# Residue edits at the interface between an antibody Fv and enhancer of rudimentary homolog

The target is enhancer of rudimentary homolog, from the mojavensis species complex; the sequence may cover one domain of it.

Target sequence: MPHIIVLLQSTHHWASRTYLEYESIDDCMDALCRIFEGFMRLKNLYVDNKNYLLELFNFLDTLEDISCVVMQGDSNMYTPHNKLWIKEQLFLRLDRLDCDGMGY

Starting antibody Fv, with VH and VL each numbered sequentially along the chain shown: VH: QVQLLQGGAGLLKPSETLSLTCAVYGGSLKISLWSWIRQPPGKGLEWIGEIIFFHFQNYNPSLESRISISVDTSKNQVFLRVRFVTAADTAVYFCSGRGLKSSPNDPNQIWGQGTMVTVSS VL: DIVMTQSPLSLPVTPGEPASISCRSSQSLLHSNGNNSIVWYLQKPGQAPHLLIYLASRRASGVPGRFSGSGSGTDFTLKISRVEVEDVGVYYCMQNRLLLTTFGQGTKLEIK

Folding the sequences together gives this model.
Amino acid sequence: MPHIIVLLQSTHHWASRTYLEYESIDDCMDALCRIFEGFMRLKNLYVDNKNYLLELFNFLDTLEDISCVVMQGDSNMYTPHNKLWIKEQLFLRLDRLDCDGMGY
Amino acid sequence: QVQLLQGGAGLLKPSETLSLTCAVYGGSLKISLWSWIRQPPGKGLEWIGEIIFFHFQNYNPSLESRISISVDTSKNQVFLRVRFVTAADTAVYFCSGRGLKSSPNDPNQIWGQGTMVTVSS
Amino acid sequence: DIVMTQSPLSLPVTPGEPASISCRSSQSLLHSNGNNSIVWYLQKPGQAPHLLIYLASRRASGVPGRFSGSGSGTDFTLKISRVEVEDVGVYYCMQNRLLLTTFGQGTKLEIK
């Protein structure tokens, strides 16, 4: 069973609801970053590190809805989390990776 | 020789649903951004909407309540539906597509041939 | 919505002469990374549009060097240094900042 399931709705139409499954919170946060970066590249844009988090959060805010459910321990029960929680996890993931990366 | 080939009915009565298809032909290019654009006779281009990564739809606000865009990933096809058509929906409809493997120096989208759609008055 | 306004709407030219088309957006197209989210298309009669310029000033592959784009923020220009007969058609600017995409009205370039 997936550790985290992202629930998203891209437009006002209920038929635009879908879900994405991941094996860990870190994998999920990394995947959301890759989706955002692909989205920008496909529209002939790029995001530098200086504004990355701001532009990522703006991207999430353009979705009609995004939330997730996270598995509690090794149970079959899931705890729901909202967009704010997702933004916090993205911040923590990127901050952790930035602290691990040394400068040029 | 990768091409987009368009299909669907071109003559409609008012209140009917317009249904168009667009498919990759002549290659295996994976499209991650599908767009629909229309052009009324003698007029300019109007963006209808797009679908990115099969899940992220963005629609022209003036049309949003009447349109849907969807993808069949197994056939590498995109679909456009426009509900409750009127004579104002008479136009040539184009699809376009782009994959993530495009060169940074070649951001060009491939385009379909266009489908003339006429809604009787 | 971001409105894109082109001028002129009709542009008769003599082959060999320069041409200039302007496009103005109702909001800034400048991103924090220094790029402007504007492209230029040419639509020849009976054809789908094809890309000329992206990110305001970058030529697409295969586009002749006589085409150039410039501008930043809200004011943009497409220039053709020496118009050739094959350049006839309708030129469109288009913005794709964030989620919304809008076209200018088009500029019809014709040979006098």
């Amino acid at each position: 069973m997936p550790h985290i399931i992202v629930l998203l709705q891209s437009t006002h139409h209920w038929a635009s609801r879908t879900y994405l499954e991941y094996e860990s919170i870190d994998d999920c946060m990394d995947a959301l970053c890759r989706i955002f970066e692909g989205f920008m590249r496909l529209k002939n844009l790029y995001v530098d590190n200086k504004n990355y988090l701001l532009e990522l959060f703006n991207f999430l805010d353009t979705l009609e809805d995004i939330s997730c459910v996270v598995m509690q321990g090794d149970s079959n029960m899931y705890t729901p989390h909202n967009k704010l929680w997702i933004k916090e996890q993205l911040f923590l993931r990127l901050d952790r990776l930035d602290c691990d990366g040394m400068g040029y | 020789q990768v091409q987009l080939l368009q299909g669907g009915a071109g003559l409609l009565k008012p209140s009917e649903t317009l249904s168009l298809t667009c498919a990759v032909y002549g290659g295996s290019l994976k499209i991650s951004l599908w767009s629909w654009i229309r052009q009324p006779p003698g007029k300019g281009l109007e963006w209808i909407g797009e679908i990115i990564f099969f899940h992220f739809q963005n629609y022209n606000p003036s049309l949003e309540s009447r349109i849907s865009i969807s993808v069949d990933t197994s056939k590498n096809q995109v679909f456009l539906r426009v509900r409750f058509v009127t004579a104002a929906d008479t136009a040539v409809y184009f699809c376009s597509g782009r994959g993530l493997k495009s060169s940074p120096n070649d951001p060009n989208q491939i385009w379909g041939q266009g489908t003339m759609v006429t809604v009787s008055s | 919505d971001i409105v894109m306004t082109q001028s002129p709407l009709s542009l008769p030219v003599t082959p060999g002469e320069p041409a200039s088309i302007s496009c103005r957006s109702s909001q800034s197209l400048l991103h924090s990374n220094g790029n402007n989210s504007i492209v230029w298309y040419l639509q020849k009669p009976g054809q789908a549009p094809h890309l000329l310029i992206y990110l305001a000033s970058r030529r697409a592959s295969g586009v002749p060097g006589r085409f150039s784009g410039s501008g930043s923020g809200t004011d943009f220009t497409l220039k053709i240094s020496r118009v050739e007969v094959e350049d006839v058609g309708v030129y469109y600017c288009m913005q794709n900042r964030l989620l919304l995409t809008t076209f200018g009205q088009g500029t019809k370039l014709e040979i006098k």

Every structure and every outcome below is a prediction model's view of the interface, not a laboratory measurement.

## 1. VL asparagine 96 to tyrosine

Once VL asparagine 96 to tyrosine is made, the binder is predicted to grip the target more loosely than the starting design, which remains the running best. Asn96 sits in CDR-L3, where its side chain hydrogen-bonds to the backbone of the target's Lys43. The model does not settle on a placement for Tyr96, so no replacement contact can be read. Tyrosine is much bulkier than asparagine, and a poor fit in this space is a plausible reason.

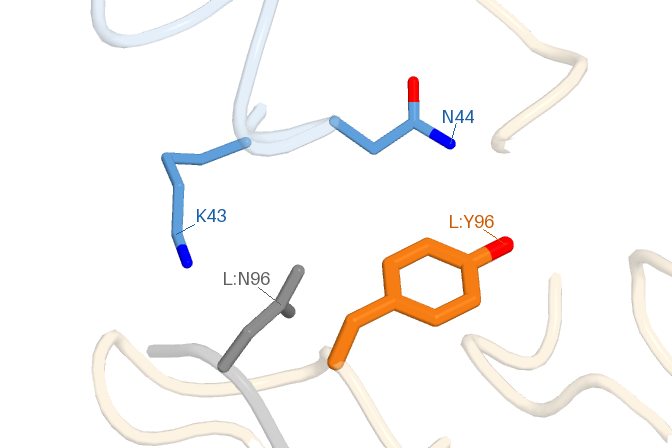
Close-up of VL asparagine 96 to tyrosine, with the old side chain in gray, the new one in orange and the target's Lys43 and Asn44 in blue. Throughout, dashed lines are the polar contacts of just the one model drawn; a bond that most other predictions lack is treated as absent in the text.

## 2. VH phenylalanine 53 to valine with VL asparagine 33 to valine

If the binder is given VH phenylalanine 53 to valine and VL asparagine 33 to valine together, it will likely bind the target worse, and the running best stays as it is. Phe53, in CDR-H2, lies against the target's Ile35, Gly38, Phe39 and Leu42. Asn33, in CDR-L1, rests on the target's Tyr46 and hydrogen-bonds through its side chain to that residue's backbone. Neither valine is placed reliably. Valine offers less surface than phenylalanine and cannot form asparagine's side-chain hydrogen bond, so either edit could contribute; this variant cannot separate them.

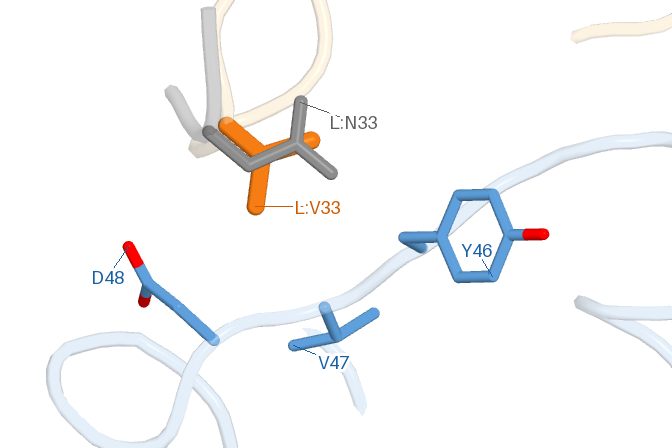
Close-up of VL asparagine 33 to valine, with the target's Tyr46, Val47 and Asp48.

## 3. VH tyrosine 59 to serine with VH serine 102 to glutamine

VH tyrosine 59 to serine and VH serine 102 to glutamine, when placed together in the running best, are predicted to leave binding to the target about where it was. The edits are not carried forward. Tyr59, in CDR-H2, sits against the target's His13, while Ser102, in CDR-H3, makes a backbone hydrogen bond to the target's Arg41. Neither Ser59 nor Gln102 keeps a steady contact. Elsewhere, VH Gln57 gains contact with the target's Thr11, and VL Ser32 loses a hydrogen bond to the target's Glu55. The two original contacts may therefore carry little weight, although opposing effects could also cancel.

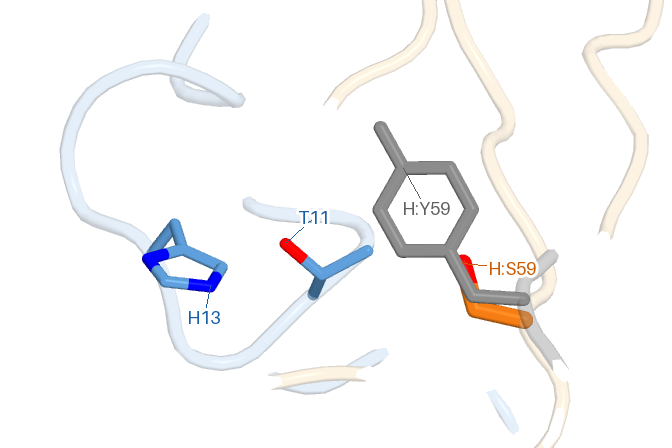
Close-up of VH tyrosine 59 to serine, with the target's Thr11 and His13.

## 4. VH serine 32 to aspartate with VH leucine 33 to isoleucine

According to the prediction, VH serine 32 to aspartate and VH leucine 33 to isoleucine together make the binder much worse at holding the target. The running best is unchanged. Both residues belong to CDR-H1, and both originally lie against the target's Leu42. The model places neither new side chain with confidence, so the contacts do not explain the size of the drop. Nor do they show whether the added negative charge, the altered hydrophobic shape or the combination is responsible.

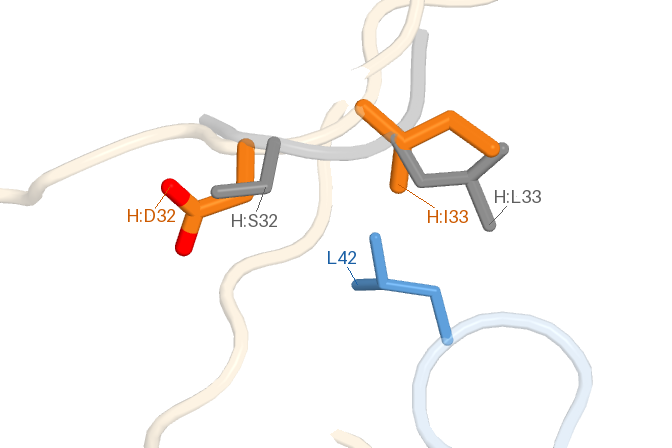
Close-up of VH serine 32 to aspartate and VH leucine 33 to isoleucine, with the target's Leu42.

## 5. VH serine 32 to glutamate with VL histidine 31 to arginine

Once VH serine 32 to glutamate and VL histidine 31 to arginine are made, the binder is predicted to grip the target more tightly than the running best does. This variant becomes the new running best. In CDR-H1, Glu32 keeps Ser32's contact with the target's Leu42. In CDR-L1, His31 touches only the target's Leu45; Arg31 keeps that contact, adds a side-chain hydrogen bond to the backbone of Tyr46 and forms a salt bridge with Glu55. VL Asn33 no longer rests against Tyr46. The new pairing of opposite charges at Arg31 is a likely contributor, but the edits are not tested apart.

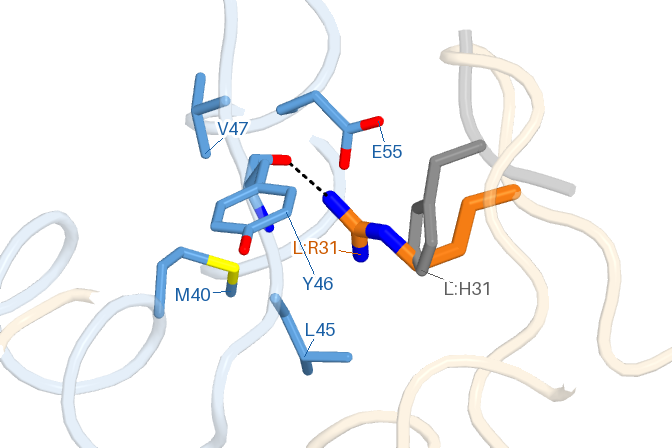
Close-up of VL histidine 31 to arginine, with the target's Met40, Leu45, Tyr46, Val47 and Glu55.

## 6. VH glutamate 50 to proline with VL arginine 31 to isoleucine

If the binder is given VH glutamate 50 to proline and VL arginine 31 to isoleucine, it will likely bind the target worse, so both edits are dropped. Glu50, in CDR-H2, forms a salt bridge with the target's Lys43, whereas Pro50 makes no steady contact. Arg31 gives up its salt bridge to Glu55, and Ile31 only grazes Lys43 and Leu45. The binder also shifts on the target: VH Leu33 reaches Arg41 and VH Pro104 reaches Tyr46, but VH Ile52 and Phe53 lose contact with Phe39. Losing two charge pairs is a reasonable explanation, with the share of each edit unknown.

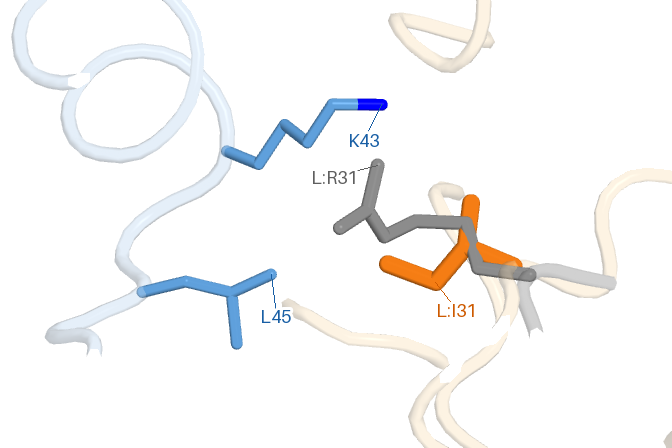
Close-up of VL arginine 31 to isoleucine, with the old binder laid onto the new pose and the target's Lys43 and Leu45 shown.

## 7. VH serine 102 to aspartate with VL asparagine 33 to tyrosine

VH serine 102 to aspartate and VL asparagine 33 to tyrosine, when placed in the running best, are predicted to shift binding to the target favorably. Both edits are carried forward in a new running best. Ser102, in CDR-H3, has no steady contact in this background, and Asp102 makes only slight contact with the target's Arg41. In CDR-L1, Asn33's side-chain hydrogen bond to the backbone of Tyr46 gives way to one from Tyr33's own backbone. Neighboring VL Asn35 now rests on Tyr46 and hydrogen-bonds to its backbone, while VL Arg31 and Ser32 each lose a hydrogen bond. The gain may come from this rearrangement around Tyr46, but the contacts do not assign it to either edit.

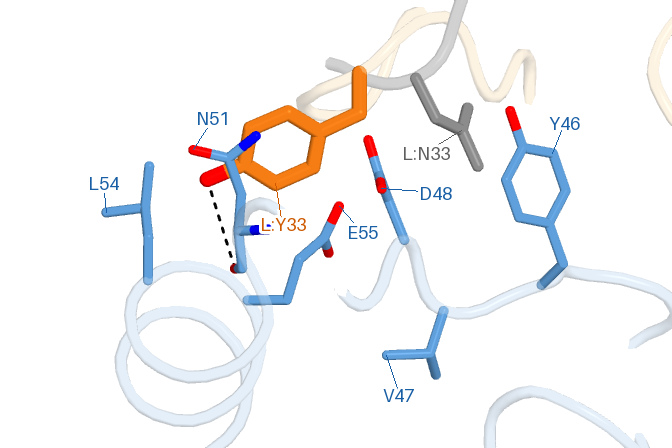
Close-up of VL asparagine 33 to tyrosine, with the target's Tyr46, Val47, Asp48, Asn51, Leu54 and Glu55.

## 8. VH glycine 99 to isoleucine with VL leucine 98 to glutamine

According to the prediction, VH glycine 99 to isoleucine and VL leucine 98 to glutamine make the binder much worse at holding the target, and the running best stands. In CDR-H3, Gly99 and Ile99 alike make only slight contact with the target's Leu42. In CDR-L3, Leu98 lies against the target's Phe39 and Phe59 and makes a backbone hydrogen bond to Lys43; Gln98 holds none of these steadily. Putting a polar side chain where a hydrophobic one met two aromatic residues is a likely part of the loss, though the bulk added at position 99 cannot be excluded.

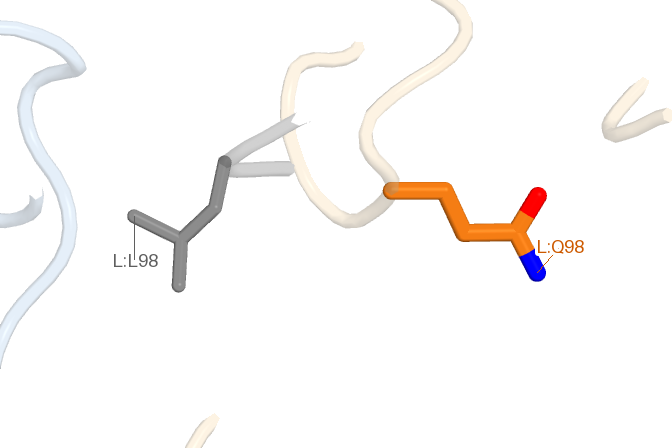
Close-up of VL leucine 98 to glutamine, with the old binder laid onto the new pose and no target residue close enough to be drawn.

## 9. VH leucine 100 to lysine

Once VH leucine 100 to lysine is made, the binder is predicted to grip the target more loosely than the running best does, so Leu100 is retained. This CDR-H3 leucine lies against the target's Gly38, Arg41 and Leu42 and makes a backbone hydrogen bond to Arg41. Lys100 keeps only a slight contact with Arg41. VH Glu32 gains a salt bridge with Arg41, but this does not offset the predicted loss. Lysine brings a positive charge close to a positively charged arginine and gives up hydrophobic contact, which probably suits this site poorly.

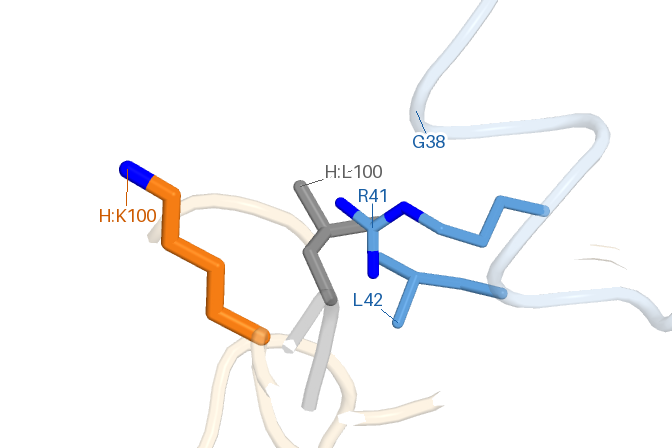
Close-up of VH leucine 100 to lysine, with the target's Gly38, Arg41 and Leu42.

## 10. VH glutamine 57 to leucine

If the binder is given VH glutamine 57 to leucine, it will likely bind the target better, and Leu57 enters the new running best. Gln57, in CDR-H2, only brushes the target's Ser10, Thr11, Ala15 and Ser16. Leu57 makes a backbone hydrogen bond to Ser10, and neighboring VH His55 gains a hydrogen bond to Thr18. Replacing a polar side chain with a nonpolar one of similar size may help, but the listed contacts show no new packing by the leucine side chain and explain the gain only in part.

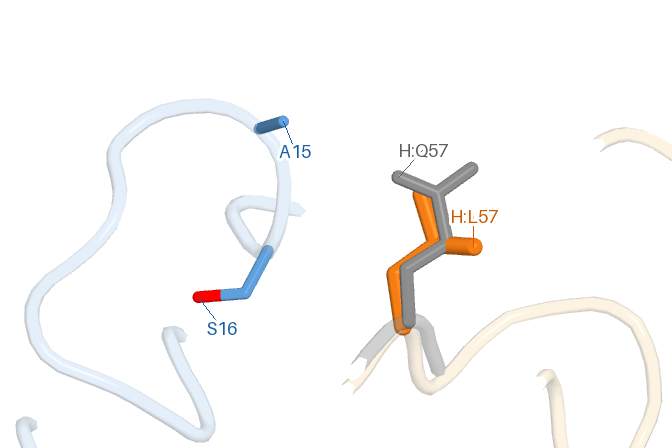
Close-up of VH glutamine 57 to leucine, with the target's Ala15 and Ser16.

## 11. VH leucine 57 to proline with VL asparagine 96 to tyrosine

VH leucine 57 to proline and VL asparagine 96 to tyrosine, when placed in the running best, are predicted to shift binding to the target strongly and unfavorably. Neither is kept. Pro57 preserves the backbone hydrogen bond to the target's Ser10 and adds contact with Ser16. Tyr96 lies against Lys43, Asn44 and Leu45 but loses Asn96's side-chain hydrogen bond to the backbone of Lys43. VH Asn58 also loses its contacts with Ser10 and Thr11. Tyr96 is predicted to be unfavorable alone in the starting design, but this pair does not reveal how much each edit costs here.

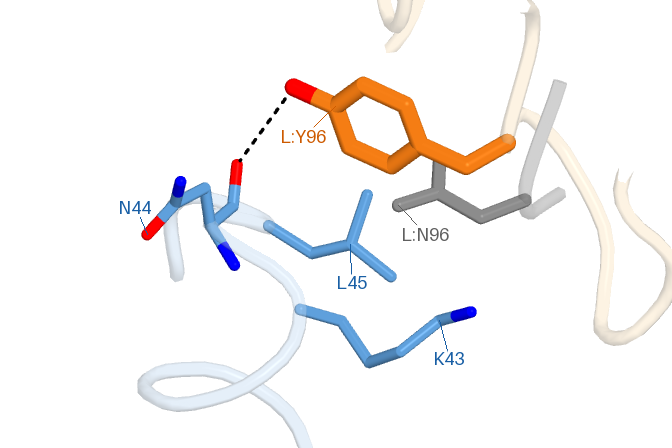
Close-up of VL asparagine 96 to tyrosine, with the target's Lys43, Asn44 and Leu45.

## 12. VH phenylalanine 56 to leucine with VH leucine 57 to proline

According to the prediction, VH phenylalanine 56 to leucine and VH leucine 57 to proline make the binder much worse at holding the target; the running best does not change. Phe56, in CDR-H2, lies against the target's Leu8 and Ile35, and Leu56 makes only slight contacts there. Pro57 again keeps the backbone hydrogen bond to Ser10 and touches Ser16. Hydrogen bonds from VH His55 to Thr18 and from VH Asn58 to Ser10 disappear. Leucine's smaller, non-aromatic side chain may weaken the first contact, but the pair leaves the cause open.

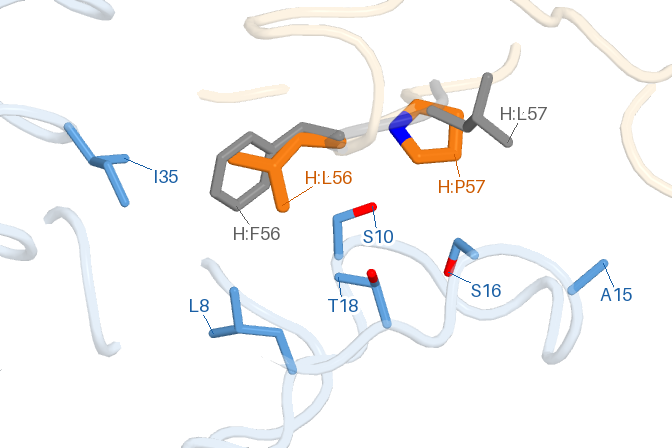
Close-up of VH phenylalanine 56 to leucine and VH leucine 57 to proline, with the target's Leu8, Ser10, Ala15, Ser16, Thr18 and Ile35.

## 13. VH leucine 57 to tryptophan

Once VH leucine 57 to tryptophan is made, the binder is predicted to grip the target much more loosely than the running best does, and Leu57 stays. Trp57 keeps the backbone hydrogen bond to the target's Ser10 and even adds contact with Ala15 and Ser16. However, VH Asn58 loses its contacts with Ser10 and Thr11, and VL Tyr33 loses its backbone hydrogen bond to Tyr46. The large aromatic ring may crowd this site, so that its own added contacts come at its neighbors' expense.

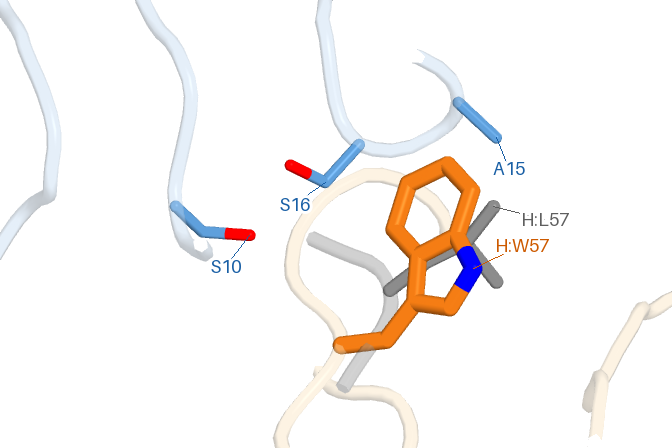
Close-up of VH leucine 57 to tryptophan, with the target's Ser10, Ala15 and Ser16.

## 14. VH glutamine 109 to glutamate

If the binder is given VH glutamine 109 to glutamate, it will likely bind the target about the same, and the running best keeps Gln109. Although this residue belongs to CDR-H3, neither side chain makes a steady contact with the target. That absence fits the small predicted effect of adding a negative charge here.

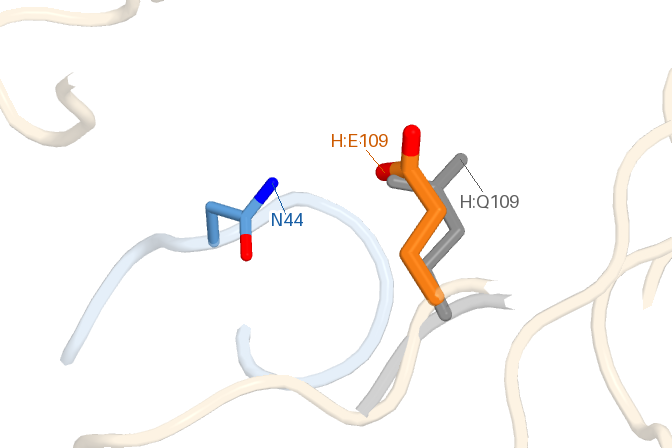
Close-up of VH glutamine 109 to glutamate, with the target's Asn44.

## 15. VH leucine 57 to proline

VH leucine 57 to proline, when placed alone in the running best, is predicted to shift binding to the target strongly and unfavorably, so Leu57 is retained. Pro57 still makes the backbone hydrogen bond to the target's Ser10, so losing that bond cannot be the explanation. VH His55 loses its hydrogen bond to Thr18, and VL Tyr33 loses its backbone bond to Tyr46. Proline's rigidity may disturb the loop. This variant shows that proline alone is enough for a large predicted loss, without clearing the edits paired with it earlier.

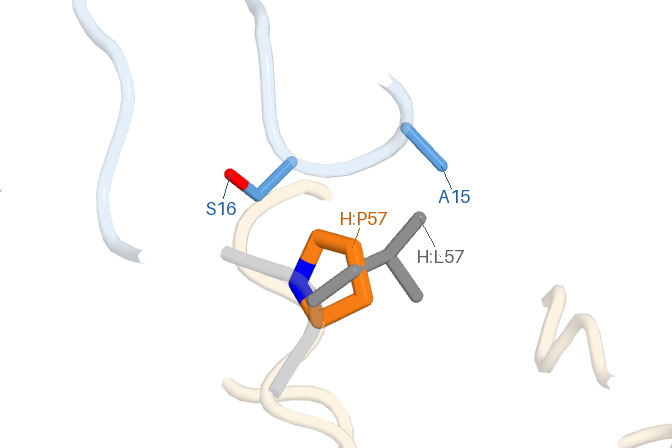
Close-up of VH leucine 57 to proline, with the target's Ala15 and Ser16.

## 16. VL asparagine 35 to arginine

According to the prediction, VL asparagine 35 to arginine makes the binder worse at holding the target, and the running best is unchanged. Asn35, in CDR-L1, rests on the target's Tyr46 and hydrogen-bonds through its side chain to that residue's backbone. Arg35 keeps the first contact but not the second. VL Arg31 also loses contact with Met40, and VL Tyr54 with Asn44. The longer, charged side chain probably fits less well than the compact, neutral asparagine.

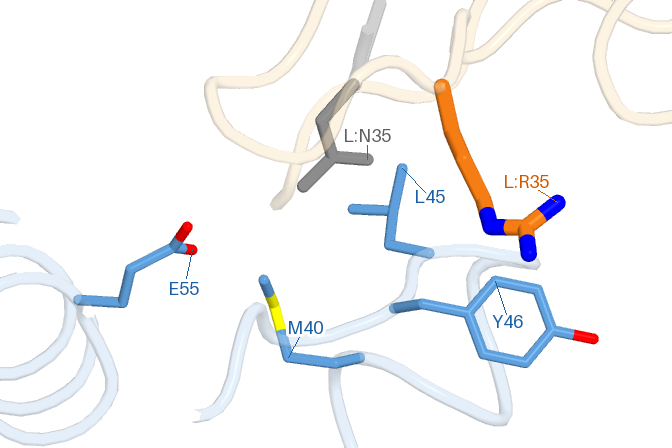
Close-up of VL asparagine 35 to arginine, with the target's Met40, Leu45, Tyr46 and Glu55.

## Final design

The overall best is the variant that introduces VH Leu57. Relative to the starting design it also carries VH Glu32 and Asp102 and VL Arg31 and Tyr33, and it is predicted to bind far better.

Final design, VH and VL: VH: QVQLLQGGAGLLKPSETLSLTCAVYGGSLKIELWSWIRQPPGKGLEWIGEIIFFHFLNYNPSLESRISISVDTSKNQVFLRVRFVTAADTAVYFCSGRGLKDSPNDPNQIWGQGTMVTVSS VL: DIVMTQSPLSLPVTPGEPASISCRSSQSLLRSYGNNSIVWYLQKPGQAPHLLIYLASRRASGVPGRFSGSGSGTDFTLKISRVEVEDVGVYYCMQNRLLLTTFGQGTKLEIK

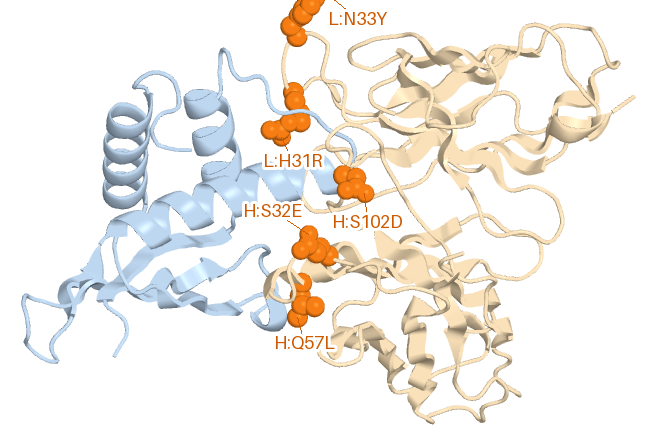
The whole final complex, with the target in pale blue, the binder in pale orange and the side chains that differ from the start as orange spheres.

## What this target wants from a binder

The predictions favor a hydrophobic VH surface against the target's helical residues. Leu100 is the best supported part of it, since lysine there is unfavorable on its own. Phe53, facing Ile35, Gly38, Phe39 and Leu42, and Phe56, facing Leu8 and Ile35, look worth keeping, but their replacements are tested only alongside other edits. The same doubt applies to VH Leu33 and VL Leu98.

VH position 57 favors leucine over glutamine. Proline and tryptophan are each strongly unfavorable there, even though both keep the backbone hydrogen bond to Ser10, so neither nonpolar character nor extra contact is enough.

On VL, compact asparagines at 35 and 96 suit the backbones of Tyr46 and Lys43; arginine at 35 and tyrosine at 96 are best avoided. Arginine at 31 and tyrosine at 33 appear in improved variants, but always with a VH edit, so their individual value is unproven. Charge should complement the target: VH Glu50 pairs with Lys43, and VL Arg31 can pair with Glu55, though the variant that removes both cannot rank them.

VH positions 59, 102 and 109 seem more tolerant, with the first two tested together. Throughout, the predictions favor judging an edit by the whole interface, not by the contacts of the new side chain alone.